The target is the 3-keto-5-aminohexanoate cleavage enzyme from Pseudovibrio.

Target sequence: MTKRLIMSAPNGARRGKADHPQLPVTIEDVVACAVNVEAEGADALHAHVRGAEGQHVLDAGLYKELILEVTAKCPELAVQITTEAVGRYSAQEQYDVVAAVEPEAVSVAMREMAPEGGDMDLARRFYHEAKDAGRAVQHILYAPEDVARLDLLMGEGVVPAGYGSQLYVLGRYAKDQESDPRDLLGFLSARDAAAHIAQDNPFMLCAFGRAETACGALAFGHGGHARIGFENSLWHGTGKLARDNAERIQVVSHIRSEMGYEGAVSRGDVLKVLGKPQ

Starting minibinder sequence: SMKNFTKEEKKEVKKKQKKVIKLFMEILKGIDEEDKKELKKYAEKIIGDVSNSNISPMIDYVEYEGDKFPELADALYDLNDLVRSYEKKHS

Folding the sequences together gives this model.
Amino acid sequence: MTKRLIMSAPNGARRGKADHPQLPVTIEDVVACAVNVEAEGADALHAHVRGAEGQHVLDAGLYKELILEVTAKCPELAVQITTEAVGRYSAQEQYDVVAAVEPEAVSVAMREMAPEGGDMDLARRFYHEAKDAGRAVQHILYAPEDVARLDLLMGEGVVPAGYGSQLYVLGRYAKDQESDPRDLLGFLSARDAAAHIAQDNPFMLCAFGRAETACGALAFGHGGHARIGFENSLWHGTGKLARDNAERIQVVSHIRSEMGYEGAVSRGDVLKVLGKPQ
Amino acid sequence: SMKNFTKEEKKEVKKKQKKVIKLFMEILKGIDEEDKKELKKYAEKIIGDVSNSNISPMIDYVEYEGDKFPELADALYDLNDLVRSYEKKHS
């Protein structure tokens, strides 16, 4: 039986302590959170770094510090950084922070690195250099159309063959930021129709709002993985505010266990799910 | 893309685009030059053919500004919900 992975996403770009007092903002907060979520069953950590005013930043020094400090406390926990643009960072700036940090794992929004009308030579260079460096890249996708576009980019050679680990994001752009679990099926249909994305390329799901648990369980049932945490939802499926990120991981880890999807997995196998080339 | 939208669907999208443009122009009067630069960059994309993928960066920008533009944010979500709905219908 193949273990389903849980990645903790504890902070994100937009929420802060005013939204939840246990939302980690500082690197110290994130390190403490990492210890607790690993203890509850998280296999990986997806983390943002924040500047002095609590804002999401693409800062190489802060990302290097985050990776170093988390790895020191949690040597078996895979760490993924993000190039999230927040409407401000260019594809070149995203490229530059990855080149400076040299992370083991990074999530990159396809819409942001390879936008329509963008610099496809830059995008090609980014993806091919990342693959050649052995870096795990997870493509952030927001709609079935993005899956089809990733497939096109693979066919054109902008994204290397076989470099197709995907994150399906539900509910991000819904007005109330509540996810419909059925939307996963549209992503999977688009993947099944793909000419270049292999069906055995891994996928993970994250979902905004109260349906996060339900969406994660549905992903587990379809052979996918789940990203869980305060970046996407502060709440349990009941609508109750979660105590902290560790409590969210505890709930989803218990469901994974009850569904029969526990098992041994190496840190290296976790990185393969996050998009490390083989 | 609106290419597969019906005439009536395009008409409904245009109504919401007009609201976004109106709010956008009002906001430009009262914001600093750096915010103007970013918002102007996105305005060109929402005047014509829109899609979930070209509306979303403007939503990202407005949200990152920490609720400075709540009416514009609401109008962008209304537009995006409608466009997403029609894209889904015609996919």

Every structure here is predicted, and every statement about binding is computed rather than measured.

The first trial makes the replacement D60L in helix 3 of the binder. Its predicted association with the target is strongly disfavored relative to the template, meaning the best design so far, here the starting one. D60 forms a salt bridge with target R172, hydrogen-bonds to target Y173 and rests against target V86. Leucine can make neither polar bond, and the variant has no reliable placement. Those bonds seem to outweigh any repulsion from the target's nearby E112, so D60 stays.

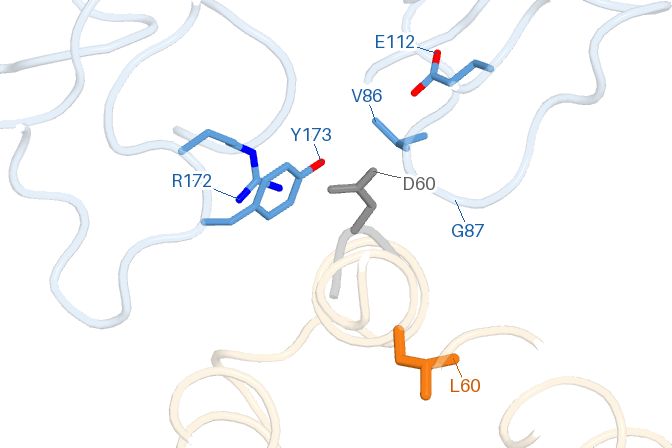
D60L, with the old side chain in gray, the new one in orange, and target residues including V86, E112, R172 and Y173 in blue. The close-ups each come from a single predicted structure, whose polar contacts are dashed; the text follows the consensus of the predictions, so the two can differ.

Next is Y42V in helix 2, predicted to bind far more loosely than the template. The tyrosine hydrogen-bonds to the backbone of target G87, whereas valine makes no lasting contact. A short, nonpolar side chain probably cannot reach this target loop, and the replacement is dropped.

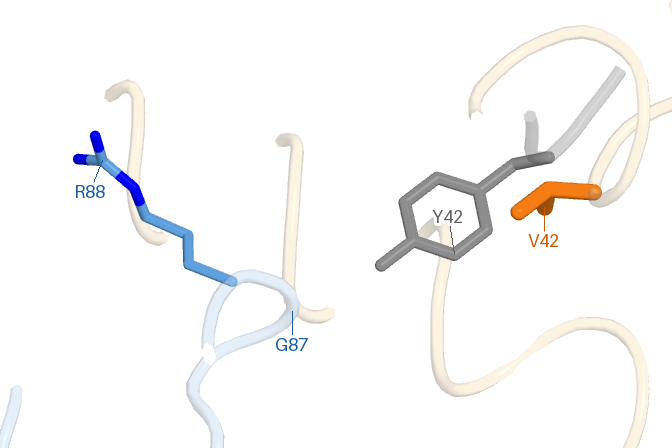
Y42V beside target G87 and R88.

With E63Q, D81A and E87A, the binder is predicted to bind less tightly. E63 has salt bridges to target R14 and R172, while neutral Q63 keeps only a hydrogen bond to R172. The alanines remove a marginal contact at binder position 81 and an acid close to target E145. The lost salt bridges are a plausible cause, though the three effects cannot be separated. None is kept.

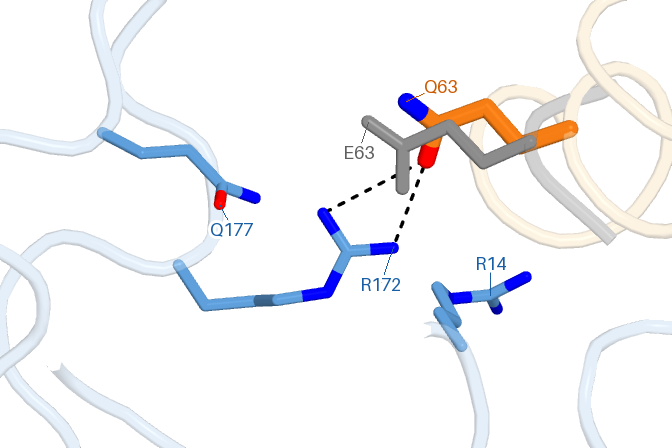
E63Q with target R14, R172 and Q177.

Predicted affinity for the variant with E63H, E65F and D81I goes down sharply. It gives up the acids that pair with target R14 and R172 (E63) and target R88 (E65), and no dependable bound arrangement emerges. Removing so much negative charge opposite arginine-rich loops may explain this. The template is unchanged.

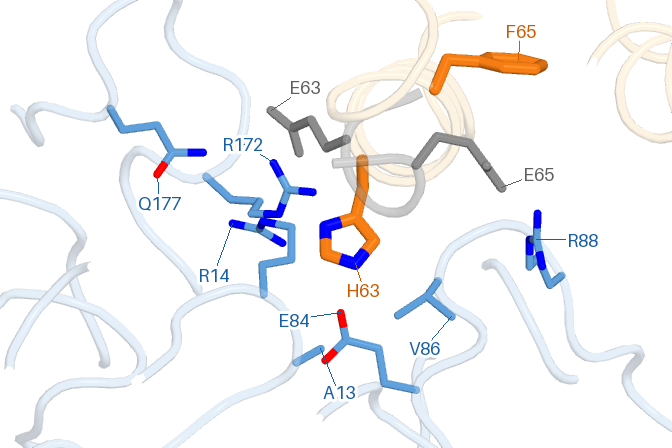
E63H and E65F with target R14, R88, R172 and their neighbors.

For the binder carrying Y77F in helix 4, predicted association is disfavored relative to the template. Both rings lie against target Y173, A174 and K175, so the contacts do not explain why losing the hydroxyl matters. Tyrosine stays.

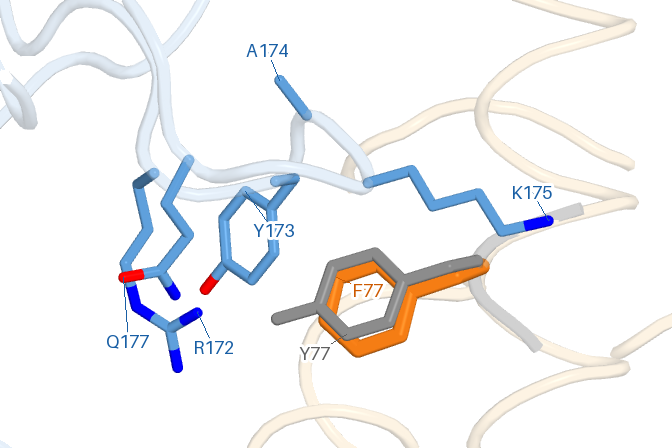
Y77F beside target Y173, A174 and K175.

At the same position comes Y77E, expected to be much looser than the template. Glutamate might seem a partner for target K175, but the variant cannot be placed with confidence. This loop probably needs the broad surface of a ring more than another charge, and Y77 is again retained.

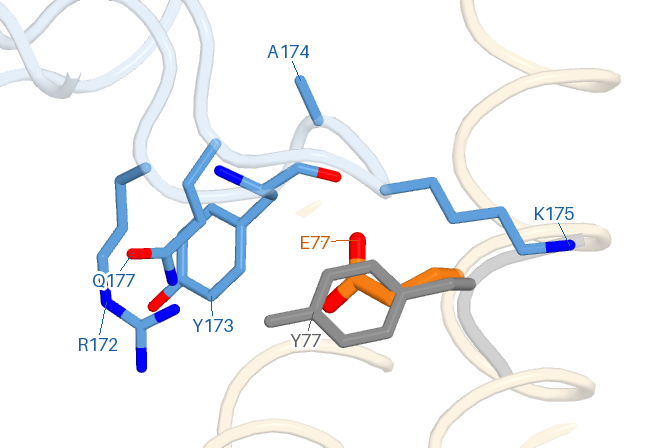
Y77E beside the target stretch from R172 to K175.

With E87Q, the modelled binder holds the target less tightly. Glutamine removes a like-charge pairing with target E145 and only grazes that residue. Elsewhere, however, hydrogen bonds disappear between binder Y42 and target G87 and between binder N52 and target R111. These losses may outweigh the local relief, and the replacement is set aside.

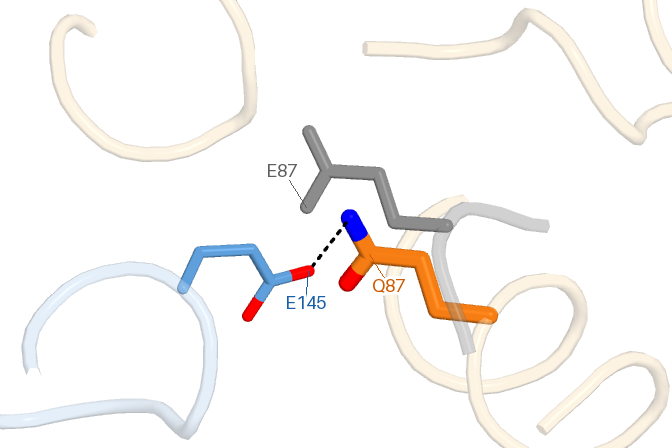
E87Q with target E145.

Predicted affinity for the S53L variant goes down. The serine in helix 3 sits against target R111, but leucine finds no stable contact, and the same hydrogen bonds from binder Y42 and N52 are lost. The larger side chain may disturb how the helix is seated. S53 remains.

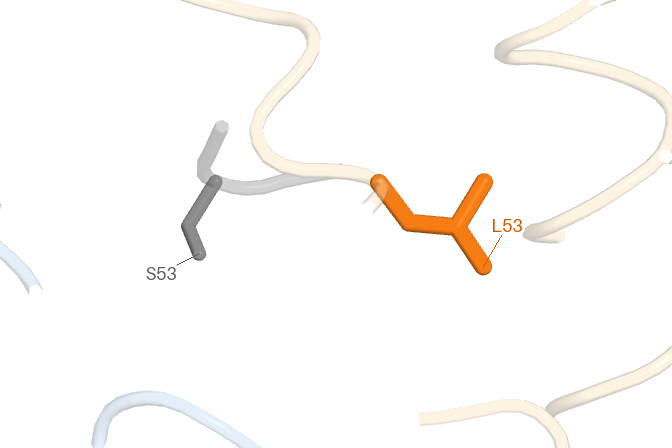
S53L, with no target residue near enough to be drawn.

For the binder carrying E38Y in helix 2, predicted association is favored over the template. The glutamate has no consistent partner, while tyrosine lies against target R88. Aromatic rings suit arginine's flat, charged end and long stem, which probably explains the gain. This variant becomes the template.

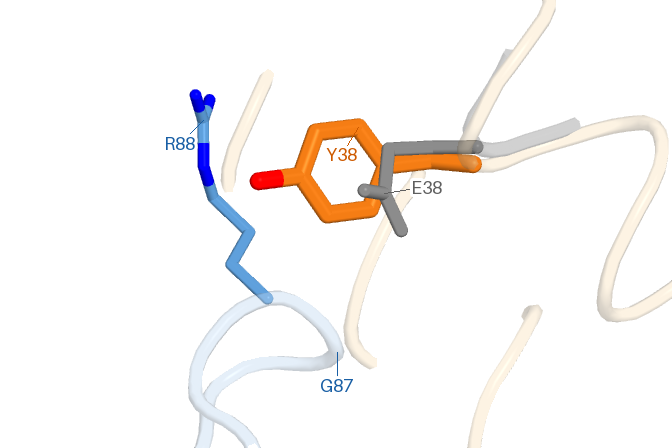
E38Y with target G87 and R88.

Next is E65A in helix 3, predicted to be tighter than the new template. E65 pairs with target R88 in the starting design, but has no steady contact once Y38 is present. Alanine has none either, yet binder Y38 gains a hydrogen bond to the backbone of R88. The benefit looks indirect, perhaps from letting the tyrosine settle. E65A is carried forward.

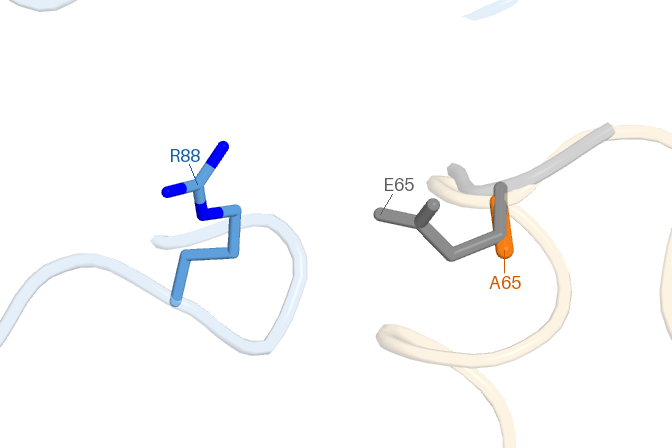
E65A near target R88.

With Y42H, N52S and P57M, the binder is predicted to bind more tightly. H42 preserves the hydrogen bond to the backbone of target G87 and also leans on that residue. S52 gives up a hydrogen bond to target R111. M57 reaches target R111 and E112, where proline only brushed G87.

Elsewhere, binder R84 now lies against target Y173 and bonds to its backbone, while binder Y38 and S56 lose their hydrogen bonds to the target. Better packing may more than repay the lost bonds, but no single replacement can take the credit. All three enter the template.

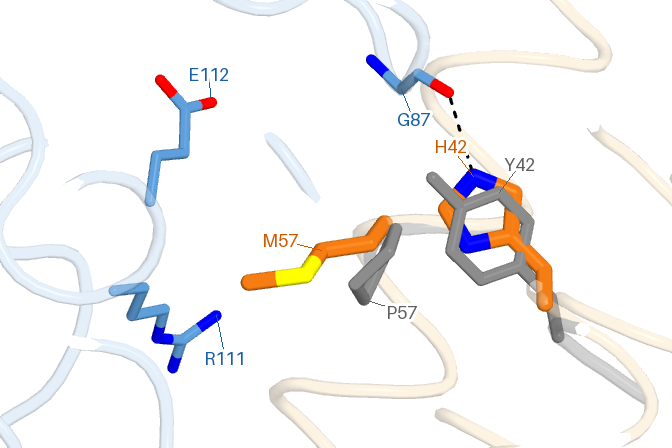
Y42H and P57M with target G87, R111 and E112.

Predicted affinity for the D60T variant goes down. Threonine still touches target V86 and hydrogen-bonds to target Y173, but lacks the salt bridges that D60 now makes with target R14 and R172. Together with D60L, this suggests that the charge matters and that a neutral polar group does only part of the job. Aspartate is kept.

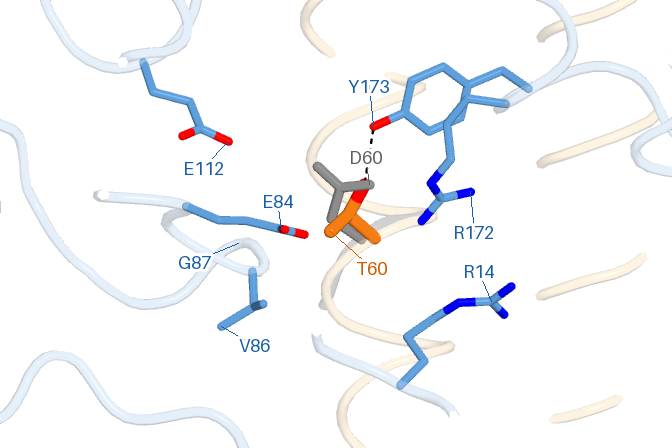
D60T among target residues including R14, V86, R172 and Y173.

For the binder carrying E34L, Y77F and R84E, predicted association is strongly disfavored. In the template, E34 forms a salt bridge with target R88, while Y77 and R84 both hold the loop around target Y173. The variant has no trustworthy placement. Y77F is already unfavorable alone, and disturbing both patches probably adds to the cost. None of the three is adopted.

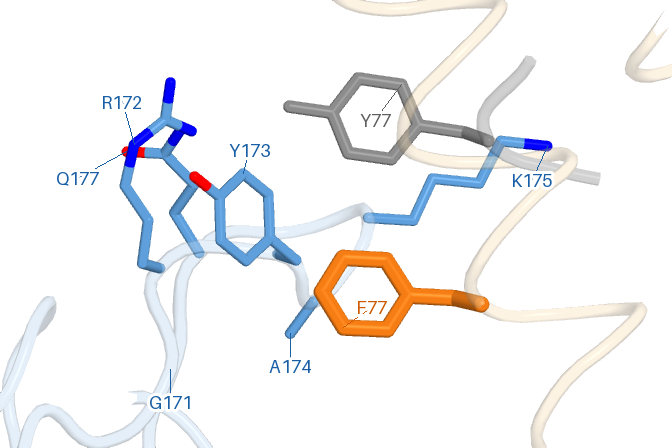
Y77F with the target stretch from G171 to K175.

The combination of E34P, Y64P and E87S is predicted to be far looser than the template. Y64 lies against target Q55, V86 and R88 and hydrogen-bonds to R88 and the backbone of target H56. These contacts vanish, as does the E34 salt bridge, and binder Y38 and H42 lose their hold too. Binder position 87 stays marginal. Proline may also distort helices 2 and 3, and new hydrogen bonds from binder N80 and D81 evidently do not compensate. The template stands.

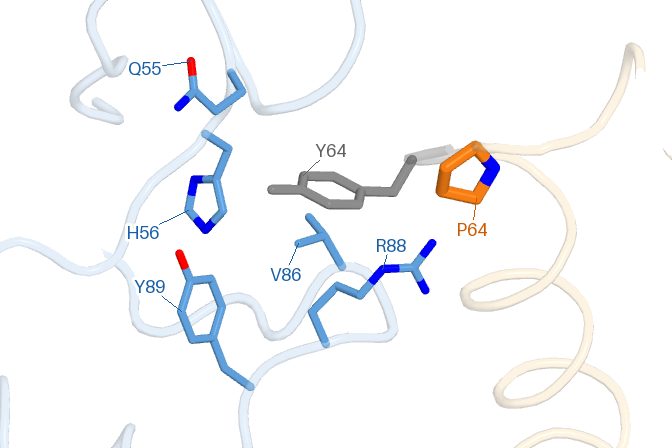
Y64P with target Q55, H56, V86, R88 and Y89.

With D81S, the binder is expected to bind about as tightly as before. The aspartate in helix 4 only skims target Y173 and K175, and serine makes no persistent contact. This side chain seems to contribute little, and the template keeps D81.

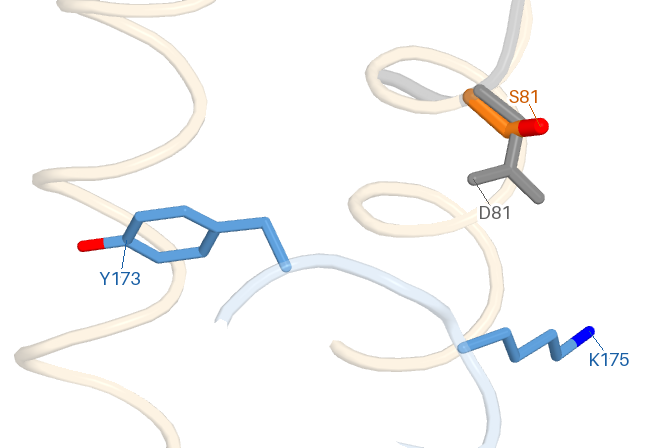
D81S near target Y173 and K175.

Predicted affinity for the variant with S53W, S56Y and E87D goes down steeply. The rings touch more than the serines did: W53 spreads from target R111 to M110, P115, E116 and R149, and Y56 meets target R111 and Y142 as well as Y173. D87 has no steady partner. The binder shifts, however, and its E34, Y38 and H42 lose interactions with target R88 and G87. The added bulk probably pulls helix 2 off that loop, and the set is discarded.

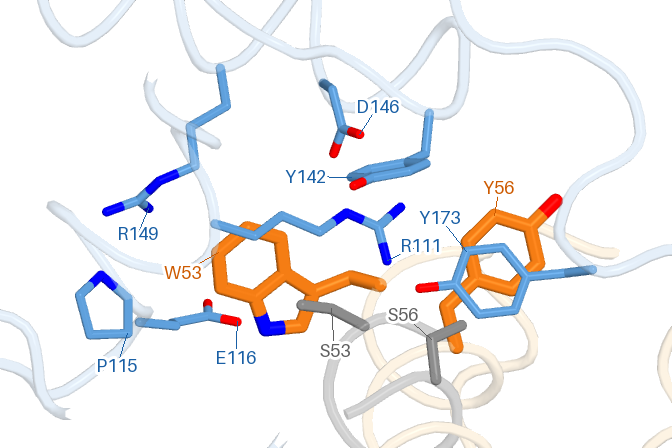
S53W and S56Y with target residues including R111, Y142, R149 and Y173.

For the binder carrying E63Y, predicted association is disfavored relative to the template. Tyrosine lies along target R14, R172 and Q177, hydrogen-bonding to Q177 and, through its backbone, to R14. But the salt bridges are gone, and binder Y64 loses its hydrogen bonds to target H56 and R88. Extra surface seems a poor substitute for charge here, so E63 stays.

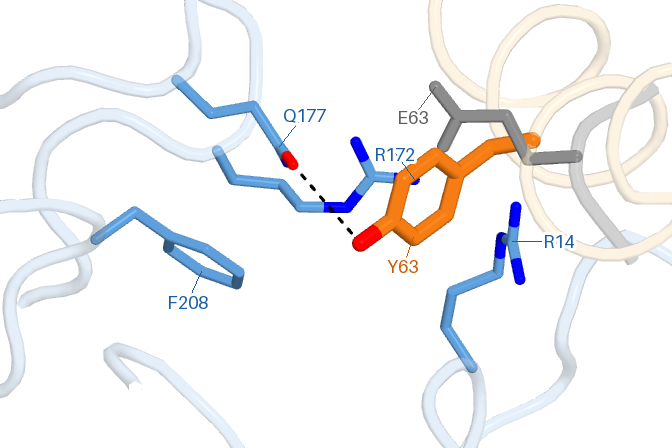
E63Y with target R14, R172, Q177 and F208.

The best design overall carries E38Y, Y42H, N52S, P57M and E65A. Its interface is modelled with confidence, and it is predicted to bind far better than the starting design.

Final sequence: SMKNFTKEEKKEVKKKQKKVIKLFMEILKGIDEEDKKYLKKHAEKIIGDVSSSNISMMIDYVEYAGDKFPELADALYDLNDLVRSYEKKHS

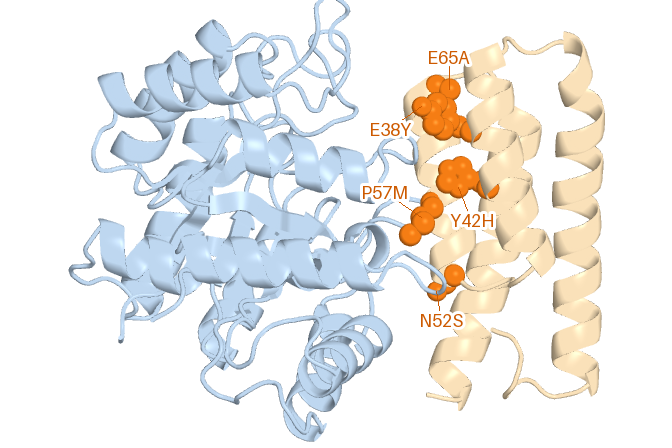
The whole final complex, with the target in pale blue, the binder in pale orange and the side chains that differ from the start as orange spheres.

The predictions favor a binder that meets this target's loops with well-placed acids and rings. Binder D60 and E63 supply negative charge to target R14 and R172. Around target G87 and R88, the favored design offers aromatic Y38, H42, Y61 and Y64, with a salt bridge from E34 and a small, neutral side chain at 65. The target loop from Y173 to K175 is held by binder I59, Y77, D78 and R84, with tyrosine preferred at 77 even to phenylalanine. Near target R111, the favored combination has serines at 52, 53 and 56 and a flexible methionine at 57.

The predictions argue against neutralizing binder positions 60 or 63, shortening 42 to valine, adding bulk at 53 (alone or with 56), or putting prolines at 34 and 64. New contacts or relief of a charge clash tend not to pay when they cost the binder its hold on target G87 and R88.